# Editing a minibinder against competence protein TfoX

The target is competence protein TfoX from Bacteroidota, possibly a single domain of it.

Target sequence: MEELSKLPNIGKTLAEKLVLIGIENASQLRNTGTENVFIRLKTVDKDACINMLCAIEGAILGIRWHDLEKVRKEELKAFFRMTNIS

Starting binder: MSEAEKRVVERQIERMEKEGVEEVLGDGAKNEARLKFLIKVLEAEYLKPVKKFIKKNAKELKRVLRKIAEEGKDRELALKAIEIVERVVKER

Folding the sequences together gives this model.
């Protein structure tokens, strides 16, 4: 649990939610992958937002989410919209 | 559909082909977001790679989706996805 909080972009609250969905360390986070982690996260946080999705991606890459490449950020936004259809 | 949306859709069908439809869709934690995402992927059937994927994998897609529908909670979304698969298969 402490290892997750050492990653960029992951604060205490997000780390606790990741543990709830079975993601306990950086290796599990990376192996599960950004989109799949987010889908699981929606089971415990229906209001999971685009900023949280970007935070997970940056944590996996080891960078601040503001530094994500524009193309990748656009892909994450598209994915986010597809998971929230009405 | 935007180029970003196309890449997201194509990446998901590649994932399902590589890892298996059941592995991708049938993990132990069912959730609405996964089925909504699948429906958006299937609705992009006007893209040749997506249409080819649906026709090739229709039997497995329907088998997995019927199991999800039998569980009840996400029945309507699962049935909607099955309807799309069946419509695509019936087209030439």
């Amino acid at each position: 649990m402490e290892e997750l909080s050492k990653l960029p972009n992951i604060g205490k609250t997000l780390a606790e939610k990741l543990v709830l969905i079975g993601i306990e360390n950086a290796s599990q986070l990376r192996n599960t992958g950004t989109e799949n982690v987010f889908i699981r996260l929606k089971t415990v946080d229906k209001d999971a937002c685009i900023n949280m999705l970007c935070a997970i991606e940056g944590a996996i890459l080891g960078i601040r989410w503001h530094d994500l490449e524009k193309v990748r950020k656009e892909e994450l936004k598209a994915f986010f919209r597809m998971t929230n259809i009405s | 559909m935007s180029e970003a949306e196309k890449r997201v859709v194509e990446r998901q069908i590649e994932r399902m082909e590589k890892e298996g439809v059941e592995e991708v869709l049938g993990d132990g934690a069912k959730n609405e977001a996964r089925l909504k995402f699948l429906i958006k992927v299937l609705e992009a059937e006007y893209l040749k790679p997506v249409k080819k994927f649906i026709k090739k994998n229709a039997k497995e897609l329907k088998r997995v989706l019927r199991k999800i529908a039998e569980e009840g909670k996400d029945r309507e979304l699962a049935l909607k996805a099955i309807e799309i698969v069946e419509r695509v298969v019936k087209e030439r």

All structures and binding outcomes here are computed predictions, not measurements.

## Lys30Glu/Phe37Tyr

The binder's Lys30 lies in a loop without steady target contact, while Phe37, in helix 3, rests against target Phe79 and Met82. Is Lys30Glu/Phe37Tyr a favourable change?

Prediction: No, unfavourable. Glu30 stays free and Tyr37 keeps the same partners, so the contacts leave the loss unexplained, though a hydroxyl may suit this greasy patch poorly. The parent sequence, the best design so far, changes only when a variant beats it.

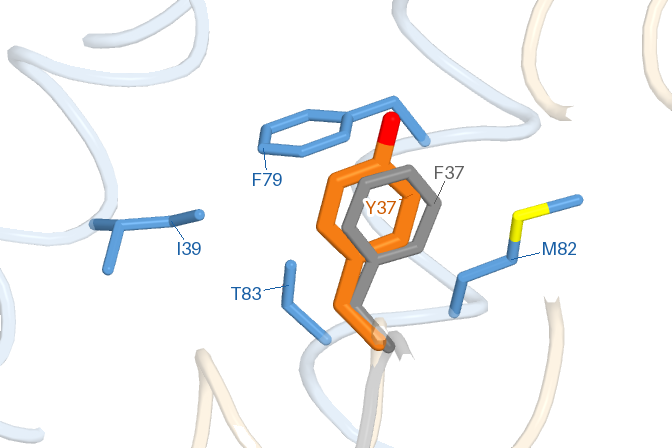
Phe37Tyr near target Ile39, Phe79, Met82 and Thr83, with the old side chain gray, the new one orange and target residues blue. Only one of the repeated predictions is pictured each time, with dashes for its possible hydrogen bonds; the text counts only contacts that most of the models share.

## Ile39Leu/Lys40Phe

In binder helix 3, Ile39 has no steady partner and Lys40 lies against target Met82 and Ile85. Is Ile39Leu/Lys40Phe an upgrade?

Prediction: No, a large downgrade. The binder can no longer be placed reliably. A rigid ring may not fit where flexible lysine does, but either edit could be responsible.

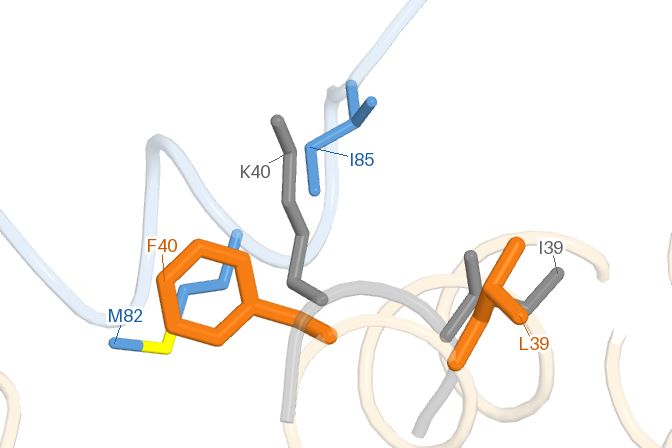
Lys40Phe and Ile39Leu beside target Met82 and Ile85.

## Arg11Tyr/Arg34Phe

Binder Arg11, in helix 1, forms a salt bridge with target Glu75, close to the like charge of target Arg72. Binder Arg34, in helix 3, touches target Ile39. Suppose we need a binder at least as good as the parent sequence. Does this variant clear that bar?

Prediction: No, it falls far short. No dependable binding arrangement emerges. Tyrosine cannot replace the salt bridge, which is one plausible cause.

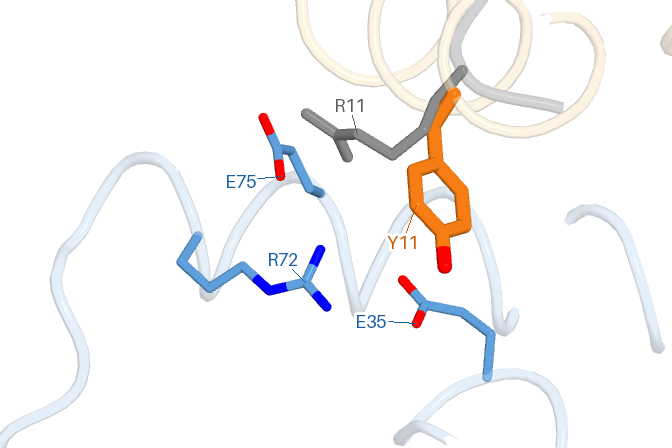
Arg11Tyr with target Glu35, Arg72 and Glu75.

## Glu5Val/Asn31Leu

Glu5, in binder helix 1, pairs with target Arg81 and touches Met82. The binder's loop residue Asn31 hydrogen-bonds to the backbone of target Ile39 and nestles against it and Thr43. Does this variant improve binding?

Prediction: No, a severe regression. The binder's position becomes uncertain, perhaps because hydrocarbon side chains can supply neither the salt bridge nor the hydrogen bond.

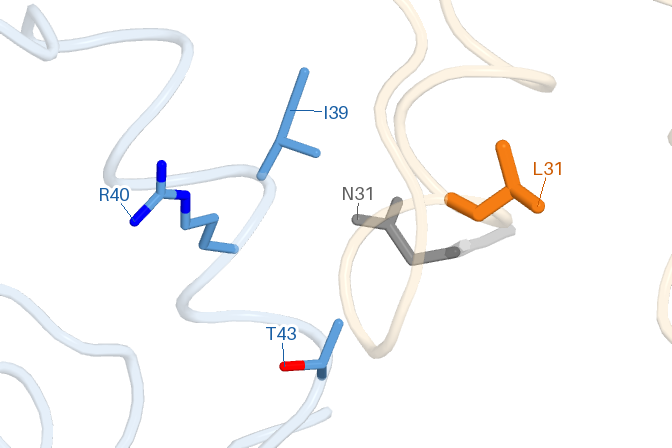
Asn31Leu, laid onto the earlier design's pose, with target Ile39, Arg40 and Thr43.

## Lys36Pro/Phe37Thr

Lys36, in binder helix 3, touches target Thr83 and Ile85 and hydrogen-bonds to the latter's backbone. Binder Phe37 covers target Phe79 and Met82. Say we introduce Lys36Pro/Phe37Thr: gain, loss or no real change?

Prediction: A large loss. No convincing complex forms. Proline probably distorts the helix, and threonine offers much less nonpolar surface than phenylalanine.

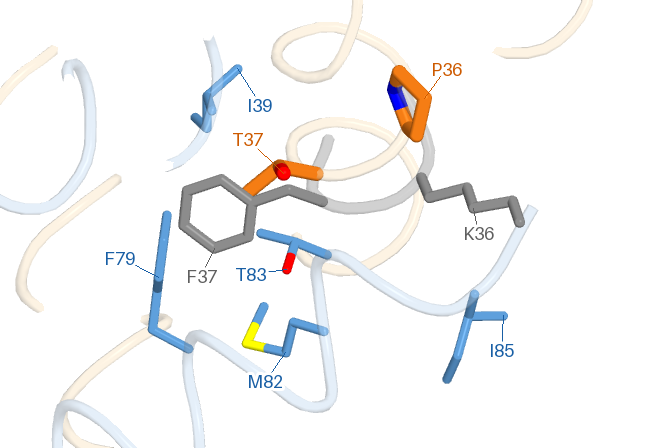
Phe37Thr and Lys36Pro with target Ile39, Phe79, Met82, Thr83 and Ile85.

## Val9Leu/Phe37Leu

Binder Val9, in helix 1, meets target Met82, and binder Phe37 meets both Met82 and Phe79. Would leucine at both positions be favourable?

Prediction: No, unfavourable. Both leucines keep those partners, but binder Lys36 loses target Thr83. Shape may matter here as well as hydrophobicity.

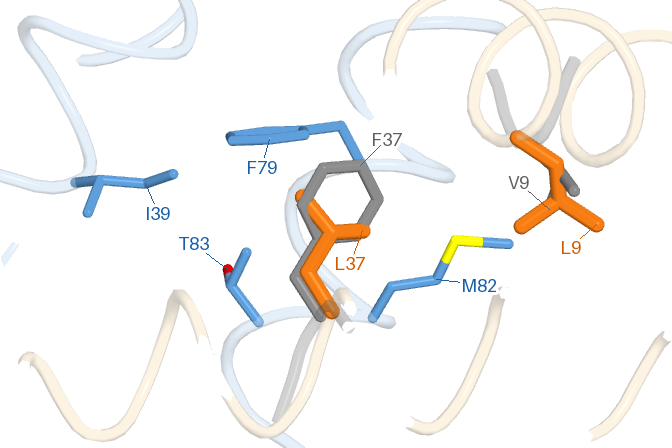
Phe37Leu and Val9Leu with target Ile39, Phe79, Met82 and Thr83.

## Arg34Met/Lys48Pro

Binder Arg34 leans on target Ile39, whereas Lys48, in binder helix 4, has no lasting target contact. Is this variant an upgrade?

Prediction: No, more of a sidegrade, and it is not kept. Met34 still touches target Ile39 and Pro48 gains no partner, suggesting that position 34 needs a nonpolar stretch more than a charge.

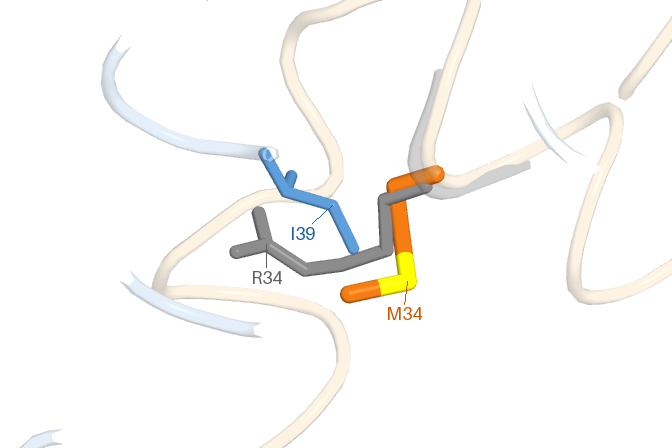
Arg34Met beside target Ile39.

## Glu5Gln/Arg34Asp

Binder Glu5 engages target Arg81 and Met82, and binder Arg34 touches target Ile39. Does this variant at least match the parent sequence?

Prediction: No, it falls far short. Gln5 keeps Met82 but loses the salt bridge, while Asp34 bonds to target Asn36 and Arg40. The binder shifts, and its Asn31 loses the hydrogen bond to target Ile39. The new polar contacts apparently cannot make up for those given up.

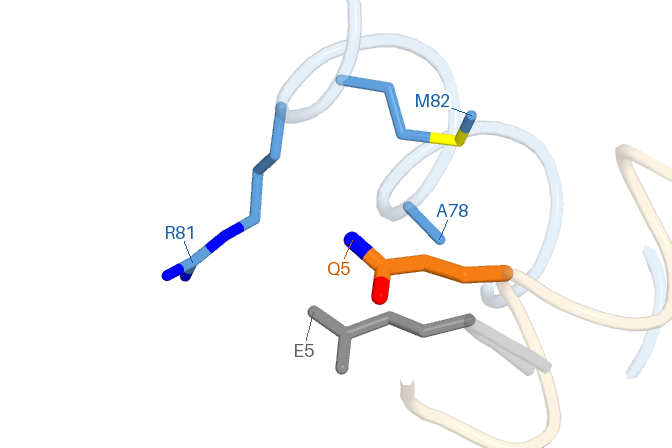
Glu5Gln with target Ala78, Arg81 and Met82.

## Tyr46Glu/Val64Ile

Neither Tyr46, in a binder loop, nor Val64, in helix 4, steadily contacts the target. Does this variant represent an improvement?

Prediction: Yes, an improvement, and both edits enter the parent sequence. The new residues also stay off the interface, so contacts do not explain the gain. An effect on the binder's own fold is possible.

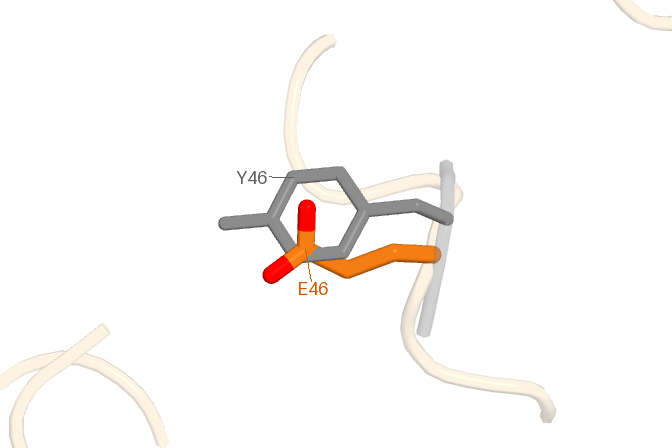
Tyr46Glu, with no target residue near enough to draw.

## Val8Ile/Lys36Arg

Val8, in binder helix 1, sits among target Glu75, Phe79 and Met82. Binder Lys36 holds target Thr83 and Ile85. Say we make both conservative edits: gain, loss or no real change?

Prediction: Loss. Ile8 gives up Met82, Arg36 only grazes target Met82 through Ile85, and binder Lys40 loses Ile85. Even modestly larger side chains may disturb a close fit.

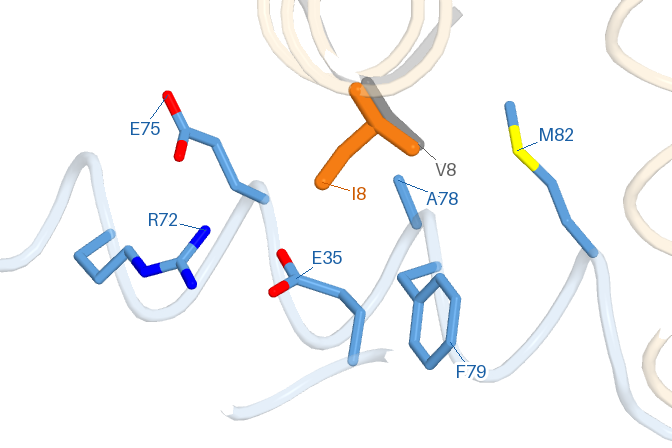
Val8Ile among target Glu75, Ala78, Phe79 and Met82.

## Val9Ile/Arg66Glu

Binder Val9 now only brushes target Met82, and Arg66, in binder helix 4, has no steady partner. Could you say whether this pair of edits is favourable?

Prediction: Neutral, neither favourable nor harmful, so the parent sequence stays. Ile9 settles against Met82 and Glu66 stays free, while binder Arg15 trades its hydrogen bond to target Asn36 for simple contact. These changes may cancel.

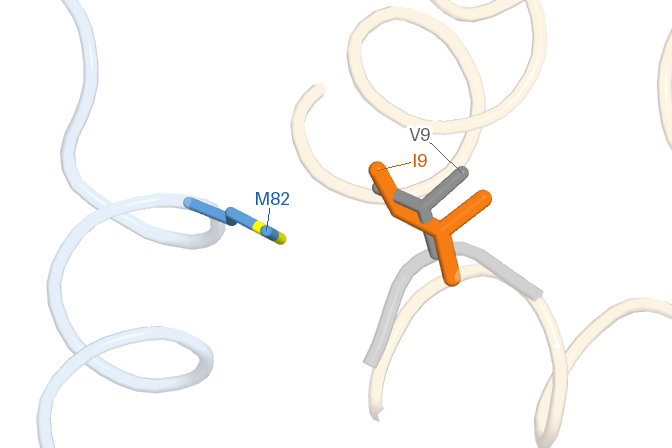
Val9Ile beside target Met82.

## Ala33Val/Lys36Ile

In binder helix 3, Ala33 touches target Lys42, while Lys36 contacts target Thr83 and Ile85, including the latter's backbone. Is this variant an upgrade?

Prediction: No, a sidegrade, and it is not carried forward. Val33 adds target Ile39 and Thr83. Ile36 keeps both partners without the hydrogen bond, and binder Lys40 loses Ile85. Extra packing may offset those losses.

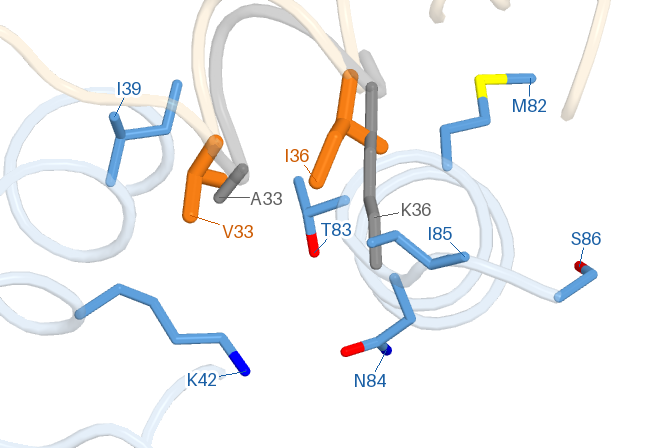
Lys36Ile and Ala33Val with target Ile39, Lys42, Thr83 and Ile85.

## Arg15Tyr/Lys40Met

Arg15, in binder helix 1, hydrogen-bonds to target Asn36, and binder Lys40 lies along target Met82 and Ile85. With the parent sequence as the bar, does this variant clear it?

Prediction: No, it falls far short. Tyr15 touches target Thr32 and Asn36 without that bond, and Met40 keeps only Met82. Contacts appear elsewhere, including a salt bridge from binder Arg11 to target Glu35, but binder Lys36 and Phe37 lose their packing against Ile85 and Met82, respectively. A looser helix 3 may outweigh the additions.

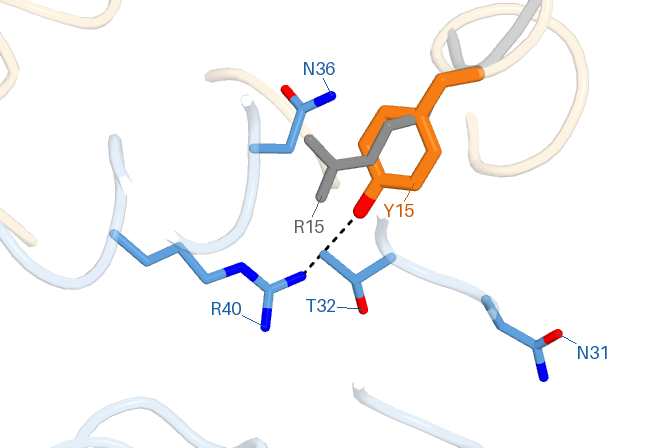
Arg15Tyr, with the old binder laid onto the new pose, near target Asn31, Thr32, Asn36 and Arg40.

## Arg7Lys/Asn31Arg

Arg7, in binder helix 1, lies against target Glu75 in a salt bridge. Binder Asn31 bonds to the backbone of target Ile39. Does this variant improve binding?

Prediction: No, a large regression. The binder finds no reliable placement. Since lysine preserves the charge, and the other variant replacing Asn31 also fares badly, suspicion falls on losing the short asparagine, though neither variant isolates it.

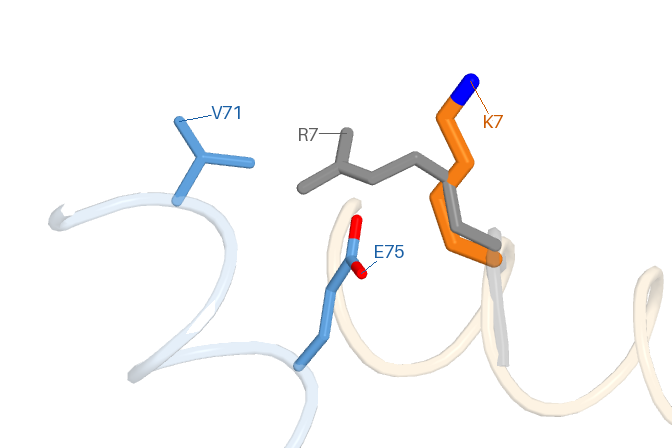
Arg7Lys with target Val71 and Glu75.

## Val9Ile/Lys40Ser

Binder Val9 skims target Met82, while binder Lys40 reaches both Met82 and Ile85. Say we engineer in Val9Ile/Lys40Ser: gain, loss or no real change?

Prediction: A large gain, and both edits join the parent sequence. Ile9 and Ser40 both press against target Met82, and Ser40 hydrogen-bonds to its backbone. Binder Lys36 gains target Asn84 and binder Ile39 gains target Ile85, while binder Arg7 keeps only its salt bridge to Glu75.

Val9Ile is neutral alongside Arg66Glu, which points to serine or to the combination. A small polar side chain may let helix 3 settle closer to the target.

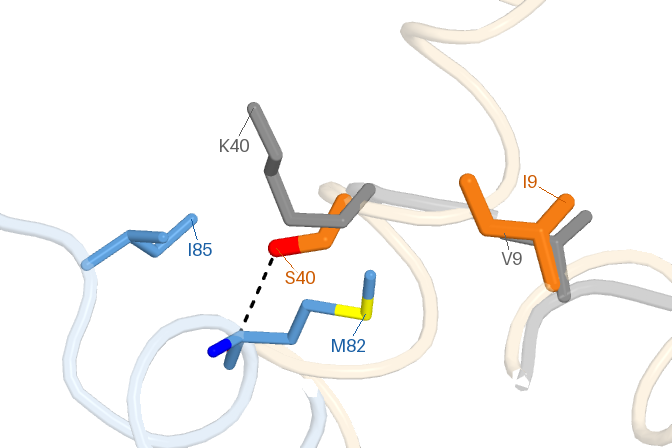
Lys40Ser and Val9Ile with target Met82 and Ile85.

## Arg7His/Ser40Leu

Binder Arg7 pairs with target Glu75, and binder Ser40 bonds to the backbone of target Met82. Is changing them to histidine and leucine favourable?

Prediction: No, strongly unfavourable. The complex becomes ill-defined. Mostly uncharged histidine is a poor salt-bridge partner, and leucine adds bulk while removing the hydroxyl, so both may contribute.

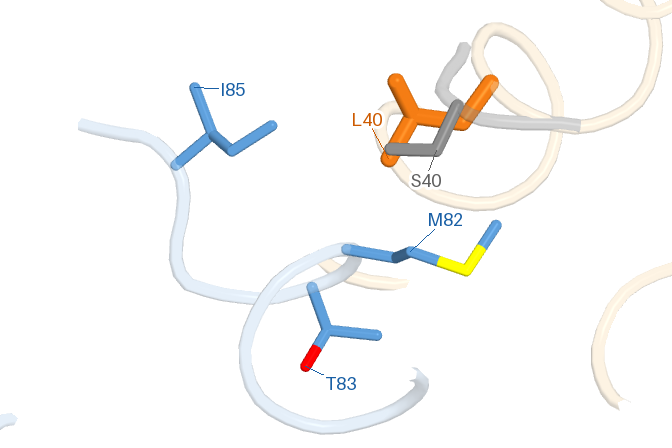
Ser40Leu with target Met82, Thr83 and Ile85.

## Glu5Pro/Ala33Leu

Binder Glu5 contacts target Arg81 and Met82, and binder Ala33 meets target Lys42. Is this variant an upgrade?

Prediction: No, a downgrade. Pro5 touches only target Ala78. Leu33 reaches target Ile39, Lys42 and Thr83, as the tolerated valine does, making the lost salt bridge to Arg81 or proline's strain on the helix the likelier cause.

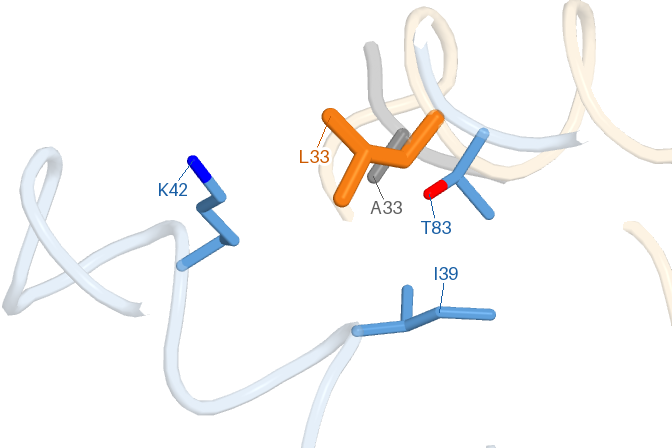
Ala33Leu with target Ile39, Lys42 and Thr83.

## Glu23Arg/Arg34Phe

Glu23, in binder helix 2, makes no steady target contact, and binder Arg34 rests on target Ile39. Is this variant at least as good as the parent sequence?

Prediction: Yes, it roughly matches the parent but does not replace it. Phe34 keeps target Ile39, Arg23 stays free, and binder Phe37 loses a contact with target Thr83. This tolerance suggests that Arg11Tyr is the main problem in Arg11Tyr/Arg34Phe, although the parents differ.

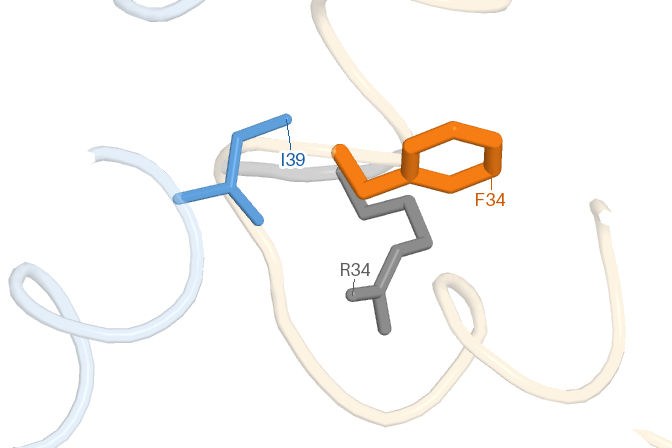
Arg34Phe beside target Ile39.

## Arg15Tyr/Ala33Tyr

Binder Arg15 hydrogen-bonds to target Asn36, while binder Ala33 touches target Lys42. Do two tyrosines represent an improvement?

Prediction: No, a regression. Tyr15 touches Asn36 without the bond, Tyr33 meets target Lys42 and Thr83, and binder Arg7 regains packing against Glu75. The lost hydrogen bond may matter, but the neutral Val9Ile/Arg66Glu variant loses it too, so aromatic bulk could also contribute.

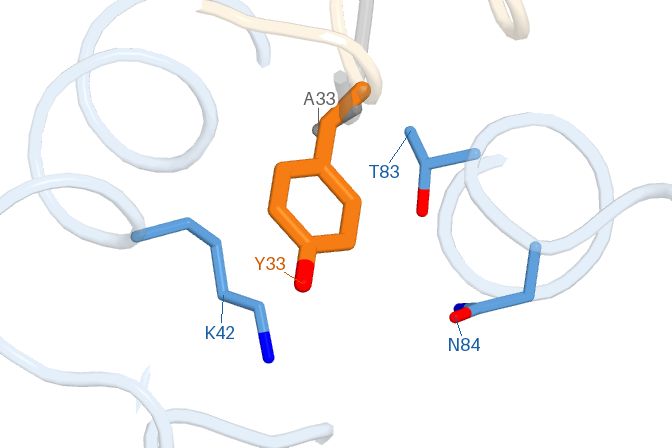
Ala33Tyr with target Lys42, Thr83 and Asn84.

## What this target wants from a binder

The best design carries Val9Ile/Lys40Ser/Tyr46Glu/Val64Ile. It is predicted to bind far better than the start, with a confidently modelled interface.

Final binder: MSEAEKRVIERQIERMEKEGVEEVLGDGAKNEARLKFLISVLEAEELKPVKKFIKKNAKELKRILRKIAEEGKDRELALKAIEIVERVVKER

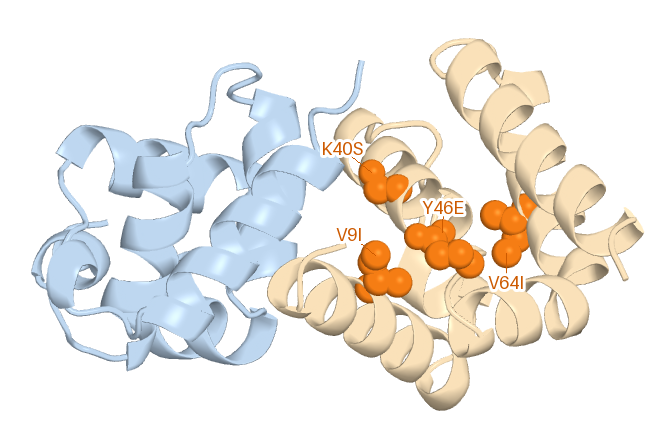
The final complex, with the target pale blue, the binder pale orange and side chains that differ from the start as orange spheres.

The predictions favour a closely fitted nonpolar centre around target Phe79 and Met82, built from binder Val8, Ile9 and Phe37. Beside it, they favour a small hydrogen-bond donor, serine, at binder position 40, with Lys36 and Ile39 of the binder reaching target Ile85.

Around that centre, they favour keeping the polar pairs: binder Glu5 with target Arg81, binder Arg7 and Arg11 with target Glu75, binder Arg15 with target Asn36, and binder Asn31 with the backbone of target Ile39. Binder position 34 is more forgiving, accepting arginine, methionine or phenylalanine, and Val33 with Ile36 is tolerated.

The predictions argue against bulky hydrophobic residues at binder position 40, aspartate at 34, proline at 5 or 36, tyrosine at 11 or 15, and replacing Glu5, Asn31 or Phe37. Because every variant pairs two edits, these preferences for single positions remain inferences.